The target is an EthD domain-containing protein from Alphaproteobacteria.

Target sequence: MVKLTYIIFPRPDLDREEARRRWMEDHGALMEKHAATLRVARYVQTPHVADPLEEVMASARGIECRSPLGMAEIYWASREDLEFSFQDRDGRRAYRELVEDEKRFATATLSPWLGSEREVIAHGAGA

Starting minibinder sequence: MDFRRYLSRLRRPKAGGPGAAEEFVRLYREAYNGSNEEFDRLEDAAEEAGISDREILELLIAA

A model of the two together, with the target as the first chain:
Amino acid sequence: MVKLTYIIFPRPDLDREEARRRWMEDHGALMEKHAATLRVARYVQTPHVADPLEEVMASARGIECRSPLGMAEIYWASREDLEFSFQDRDGRRAYRELVEDEKRFATATLSPWLGSEREVIAHGAGA
Amino acid sequence: MDFRRYLSRLRRPKAGGPGAAEEFVRLYREAYNGSNEEFDRLEDAAEEAGISDREILELLIAA
Repeated sequence: MVKLTYIIFPRPDLDREEARRRWMEDHGALMEKHAATLRVARYVQTPHVADPLEEVMASARGIECRSPLGMAEIYWASREDLEFSFQDRDGRRAYRELVEDEKRFATATLSPWLGSEREVIAHGAGA
Repeated sequence: MDFRRYLSRLRRPKAGGPGAAEEFVRLYREAYNGSNEEFDRLEDAAEEAGISDREILELLIAA
């Protein structure tokens, strides 16, 4: 599988609960609507819910906690499916709709990256 | 905006260097941030200029 990962930071002019609702409910539904067109195999939203242990972890590293809305992970079964989604005109239109919707809750400072997962600890992976 | 004129330039021999890819991406982003109609006009103009779906992706990558 190929995965796109990006961290989502909220617009500073929005209430965080409204930004979360727009991302998780409205944008989640829009991704679901376009998943077949984009050949998306899996889509996962991990909302950030602040936890006091985050301060402990950040302090141990000499950094300050950031407050994103969360993390999105988008999976394609193959590089070929990912490339098809950009080559397909309907796919390009679907991507545009998703990017336009992101402006309703996210800053322009999204930082996407592509990769394949490497499971270092694989529970139940056959030995 | 006359996307057809700009896109036909990309199809000419010699015009397809790095500057042409940057110009395509600039026009693409401009239409992308515009209305649905502006985006559809860019997509229509690319098709009329004979720019295939594969070529669009290659131009976006090259910039």

All structures and binding outcomes here were computed, and none was measured.

The first trial made the mutation D44Y in helix 3 of the starting binder, our initial template, where D44 formed a salt bridge with the target's R89. Computed binding went down. The variant could not be placed on the target with confidence, perhaps because a neutral tyrosine cannot replace the attraction between an acid and an arginine.

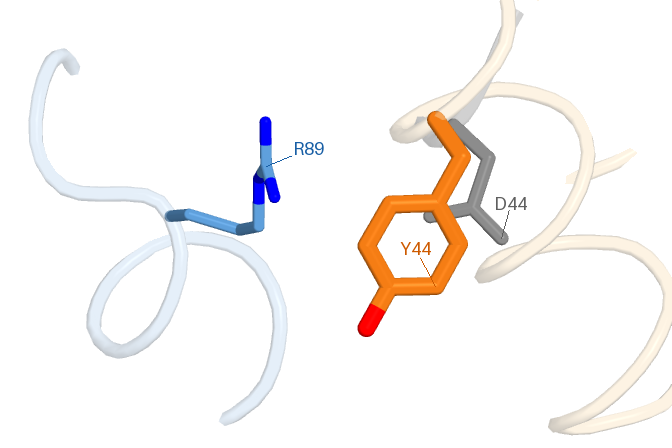
D44Y beside target R89, with the old side chain in gray, the new one in orange and the target in blue. Each close-up shows one of several predicted models, with close polar atoms joined by dashes; some don't hold up in repeat predictions, and the text doesn't count them.

Next door, the binder's E43 lay against target R89 and paired its charge with target R92. E43W was predicted to weaken binding. No reliable bound structure emerged, so the lost charge and the added bulk were both possible causes.

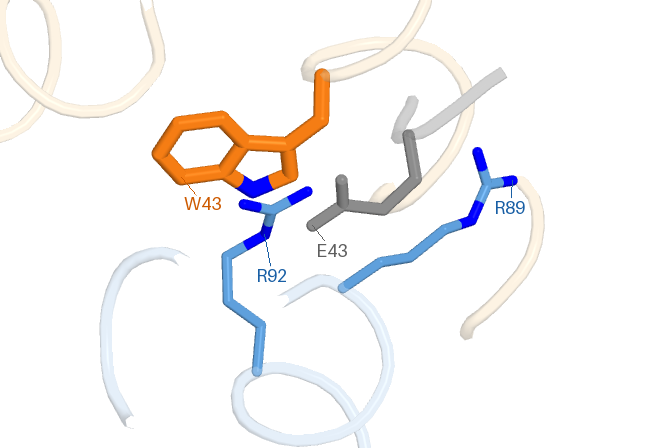
E43W with target residues R89 and R92.

D44F replaced the aspartate facing target R89 with phenylalanine. This was predicted to impair binding, and the binder's position was again uncertain. Rings with and without a hydroxyl had now fared alike, suggesting that the missing acid mattered.

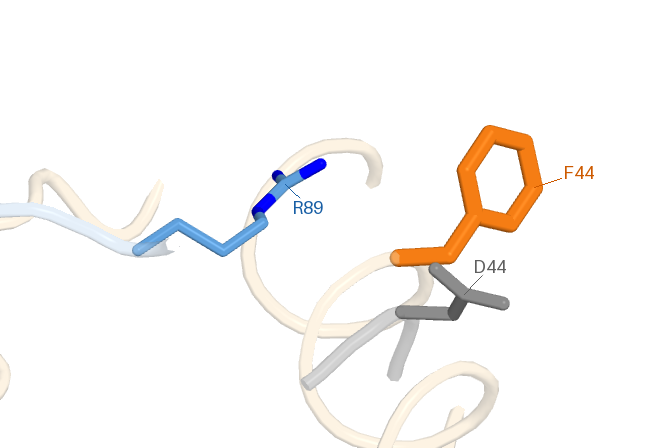
D44F next to the target's R89.

Y32F moved to helix 2, where the tyrosine rested on target R96 and V99 and hydrogen-bonded to the target backbone at Y95 and R96. Computed binding went up sharply, and this variant became the template. F32 gave up those side-chain hydrogen bonds but kept the one from its own backbone to R96, and it packed against Y95 as well as R96 and V99. This patch probably suits a plain hydrophobic ring: a hydroxyl must shed water to enter an interface, and its new bonds do not always repay that cost.

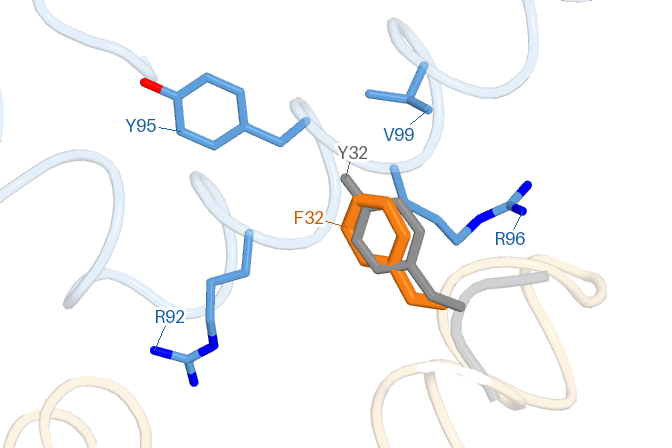
Y32F among target residues R92, Y95, R96 and V99.

Back in helix 3, D40Y changed an aspartate that formed a salt bridge with target R93. The mutation was predicted to diminish binding. The tyrosine still leaned on R93, while binder E43 gained a salt bridge to that arginine and binder L57 reached target E83. However, the binder's N36 and I56 lost their packing on target R93 and R92, respectively. The rearranged contacts apparently did not make up for the original charge pair.

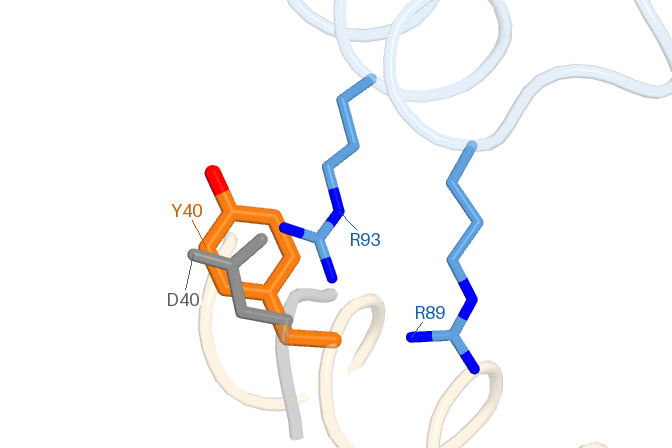
D40Y with target residues R89 and R93.

F32L put leucine in place of the ring that sat against target Y95, R96 and V99. Computed binding fell steeply, and the model settled on no dependable arrangement. Being hydrophobic was seemingly not enough here, since leucine lacks the reach and broad, flat face of phenylalanine.

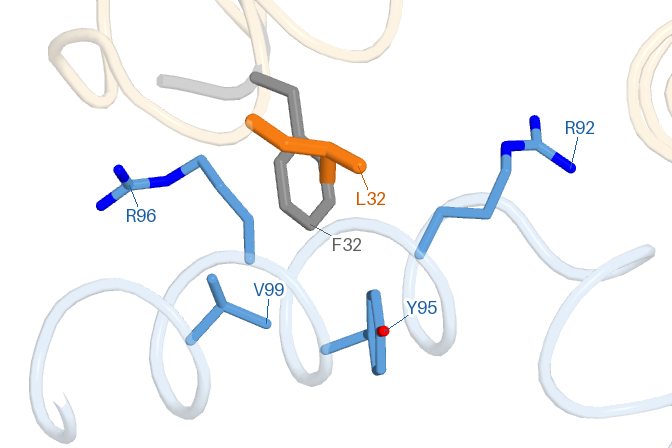
F32L alongside the target's R92, Y95, R96 and V99.

The binder's F39, in helix 3, packed against target R92, R93 and R96. F39E was predicted to weaken binding greatly, leaving the bound structure in doubt. An acid might seem a natural partner for arginines, but they also offer hydrocarbon stems and flat ends, which a ring probably covers far better.

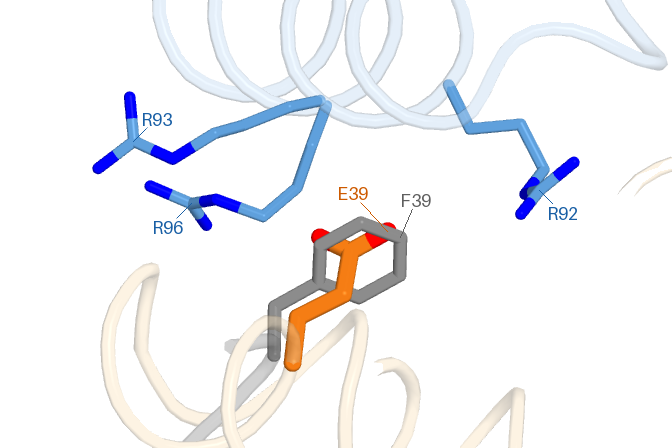
F39E laid onto the earlier design's pose, with target R92, R93 and R96.

A31D added a charge in helix 2, at an alanine that only grazed target R96. Computed binding went down by a wide margin. With no trustworthy complex to inspect, the contacts do not explain this. Aspartate is a much poorer helix former than alanine and may have unsettled the neighboring F32.

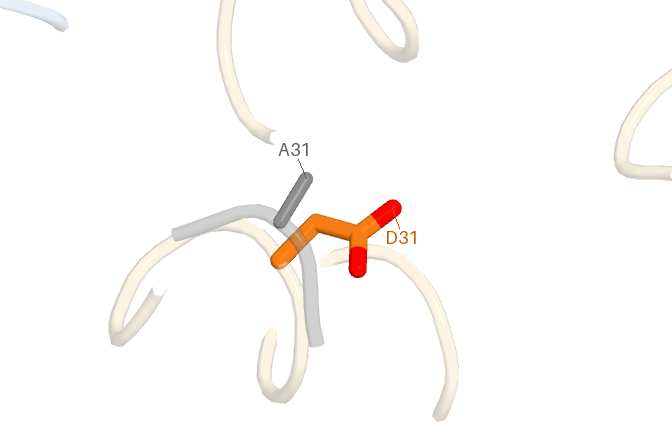
A31D, with no target residue near enough to draw.

E43W was then tried on the template carrying F32, where E43 still touched target R89 and bridged to target R92. It was predicted to impair binding severely. Once more the binder had no clear placement, suggesting that the gain at position 32 could not offset trading this acid for a bulky ring.

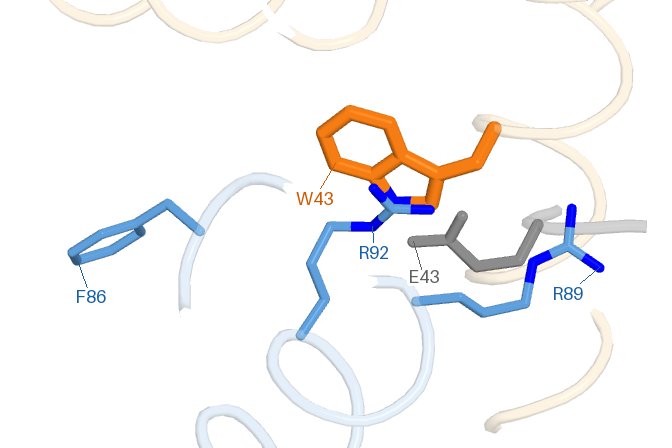
E43W with target residues F86, R89 and R92.

N33D altered a helix 2 asparagine that, in the template, only brushed target E100 and K103. The mutation was predicted to strengthen binding and joined Y32F in the template. D33 formed a salt bridge with K103, and binder D40 gained a backbone hydrogen bond with target R89. The new acid also sat near the negative E100, but the attraction to lysine appears to have outweighed that repulsion.

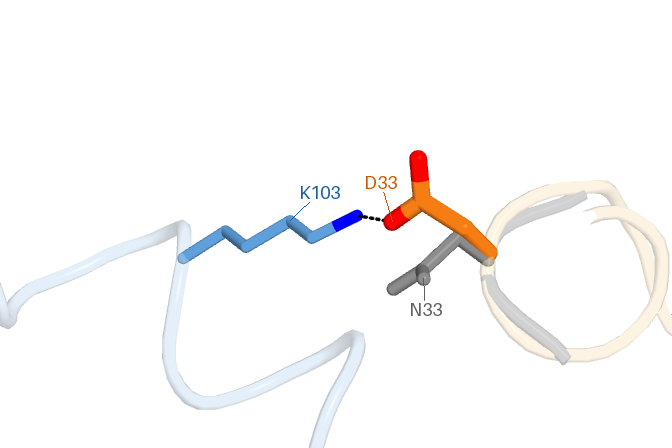
N33D beside the target's K103.

D40E lengthened the acid at position 40 by one carbon. Besides its backbone bond with target R89, the aspartate had both packing and a salt bridge with target R93. Computed binding dropped markedly. Although E40 formed salt bridges with both arginines, the binder's N36 and F39 no longer packed on R93, and N36 lost a hydrogen bond to target E97. The extra length probably disturbed the fit around R93.

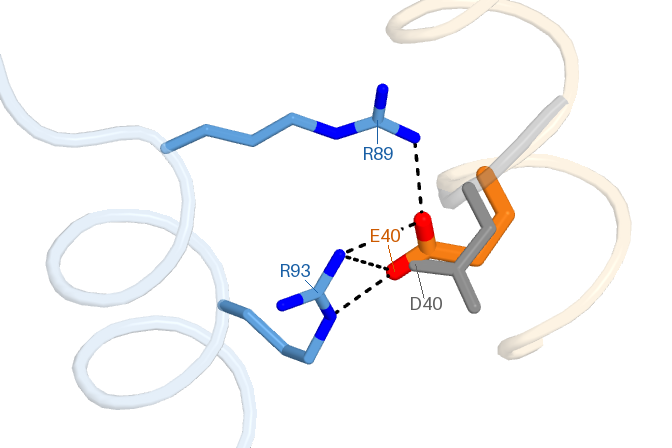
D40E with the target's R89 and R93.

R5E reversed a charge in helix 1, at a residue with no lasting contact with the target. It was predicted to boost binding and was carried into the template. E5 made no steady contact either, so the interface offers no direct explanation. One possibility is that a more negative binder is better drawn to this arginine-rich site from a distance.

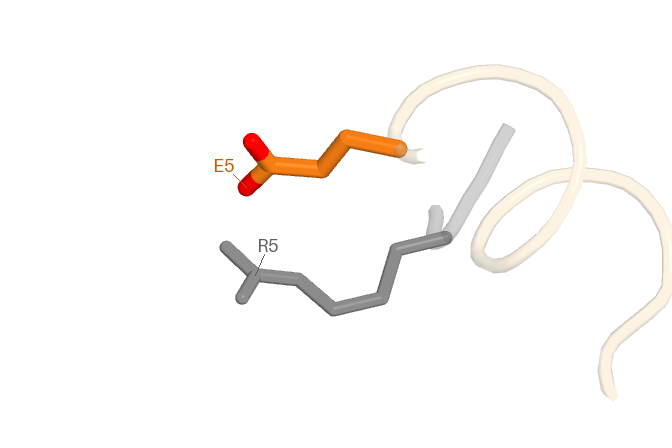
R5E, with the old binder laid onto the new pose and no target residue close enough to show.

D40W placed tryptophan where the aspartate paired with target R93. The prediction was for greatly diminished binding. W40 lay against R93, binder E43 picked up bonds to target R89 and R93, and binder L57 met target E83. Meanwhile binder N36 lost its hold on target R93 and E97, and binder I56 came away from target R92. Every replacement for D40 was larger and broke the N36 packing on R93, which hints that size matters here along with charge.

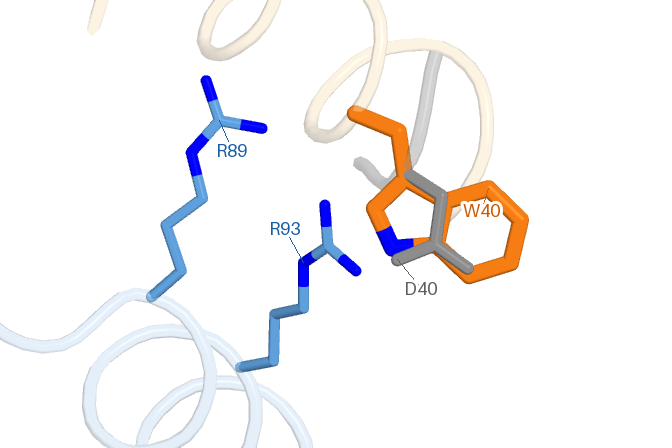
D40W near target residues R89 and R93.

Farther along helix 3, E47Q neutralized a glutamate that formed a salt bridge with target R89. Computed binding was essentially unchanged, and the template kept E47. Glutamine made a hydrogen bond to the same arginine, which was apparently an adequate substitute.

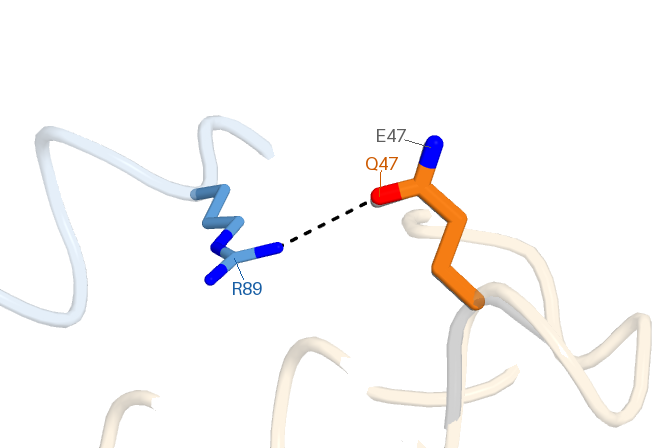
E47Q and the target's R89.

E47R gave that same partner of target R89 a positive charge. This mutation was predicted to weaken binding. R47 sat close to R89, so repulsion is the likely reason that arginine fared worse than neutral glutamine.

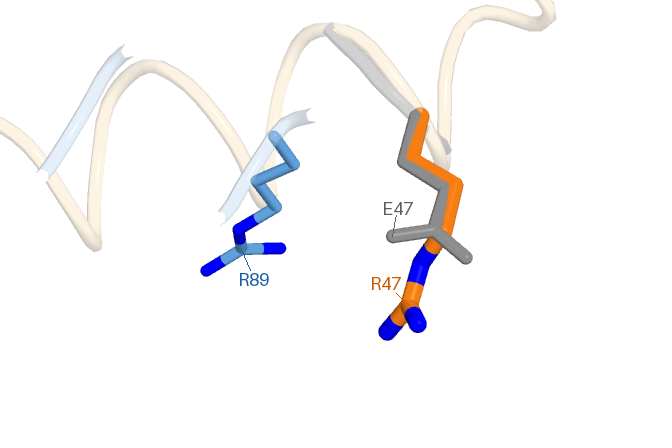
E47R next to target R89.

D44K swapped in lysine for the helix 3 aspartate that also bridged to target R89. Computed binding went down substantially. The lysine made only glancing contact with R89, and the salt bridge was gone. Together with the aromatic trials at this position, that points to a need for negative charge.

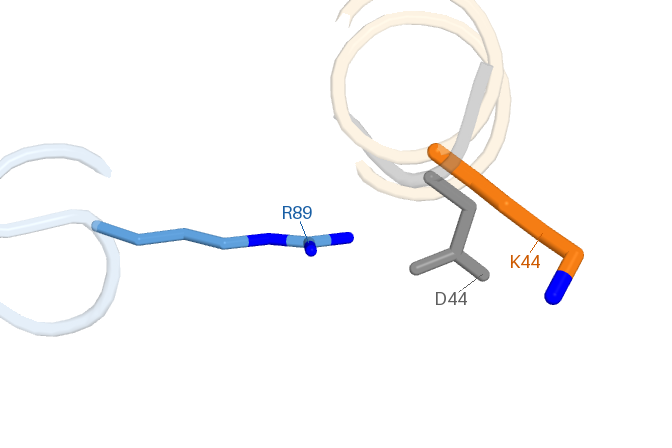
D44K with target residue R89.

The best design overall was R5E/Y32F/N33D, which was predicted to bind far better than the start and had a confidently modelled interface.

Final sequence: MDFREYLSRLRRPKAGGPGAAEEFVRLYREAFDGSNEEFDRLEDAAEEAGISDREILELLIAA

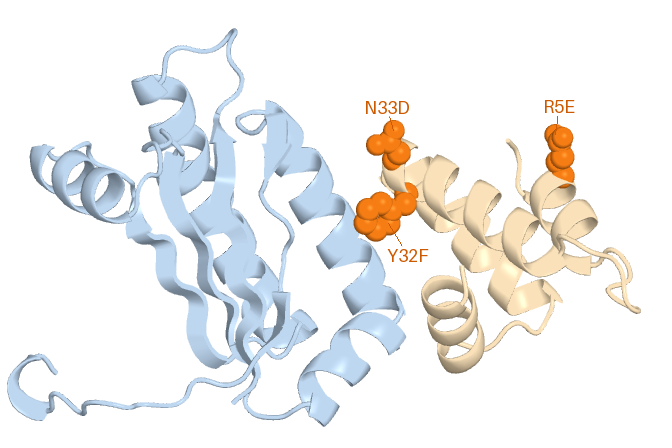
The whole final complex, with the target in pale blue, the binder in pale orange and the side chains that differ from the start as orange spheres.

Against this target, the predictions favor aromatic rings surrounded by acids. Binder positions 32 and 39 do best with phenylalanine, the first against target Y95, R96 and V99 and the second against target R92, R93 and R96. Among the acids, the favored binder-to-target pairs are D33 with K103, D40 with R93, E43 with R92 and D44 with R89. Position 47 accepts glutamate or glutamine, and glutamate is preferred to arginine at position 5, away from the interface.

Other binder residues contribute to the modelled interface but were never varied. N36 meets target R93, R96 and E97. The binder's Y28 and I56 rest on target R92, which also pairs with binder D53, while binder L57 covers target F86 and Q87.

The predictions argue against positive charges facing target R89, aromatic rings in place of the acids at binder positions 40, 43 and 44, and even a longer acid at 40. They also disfavor tyrosine or leucine at 32. Negative charge has to be well placed: despite the target's many arginines, an acid at binder position 31 or 39 sharply lowered computed binding.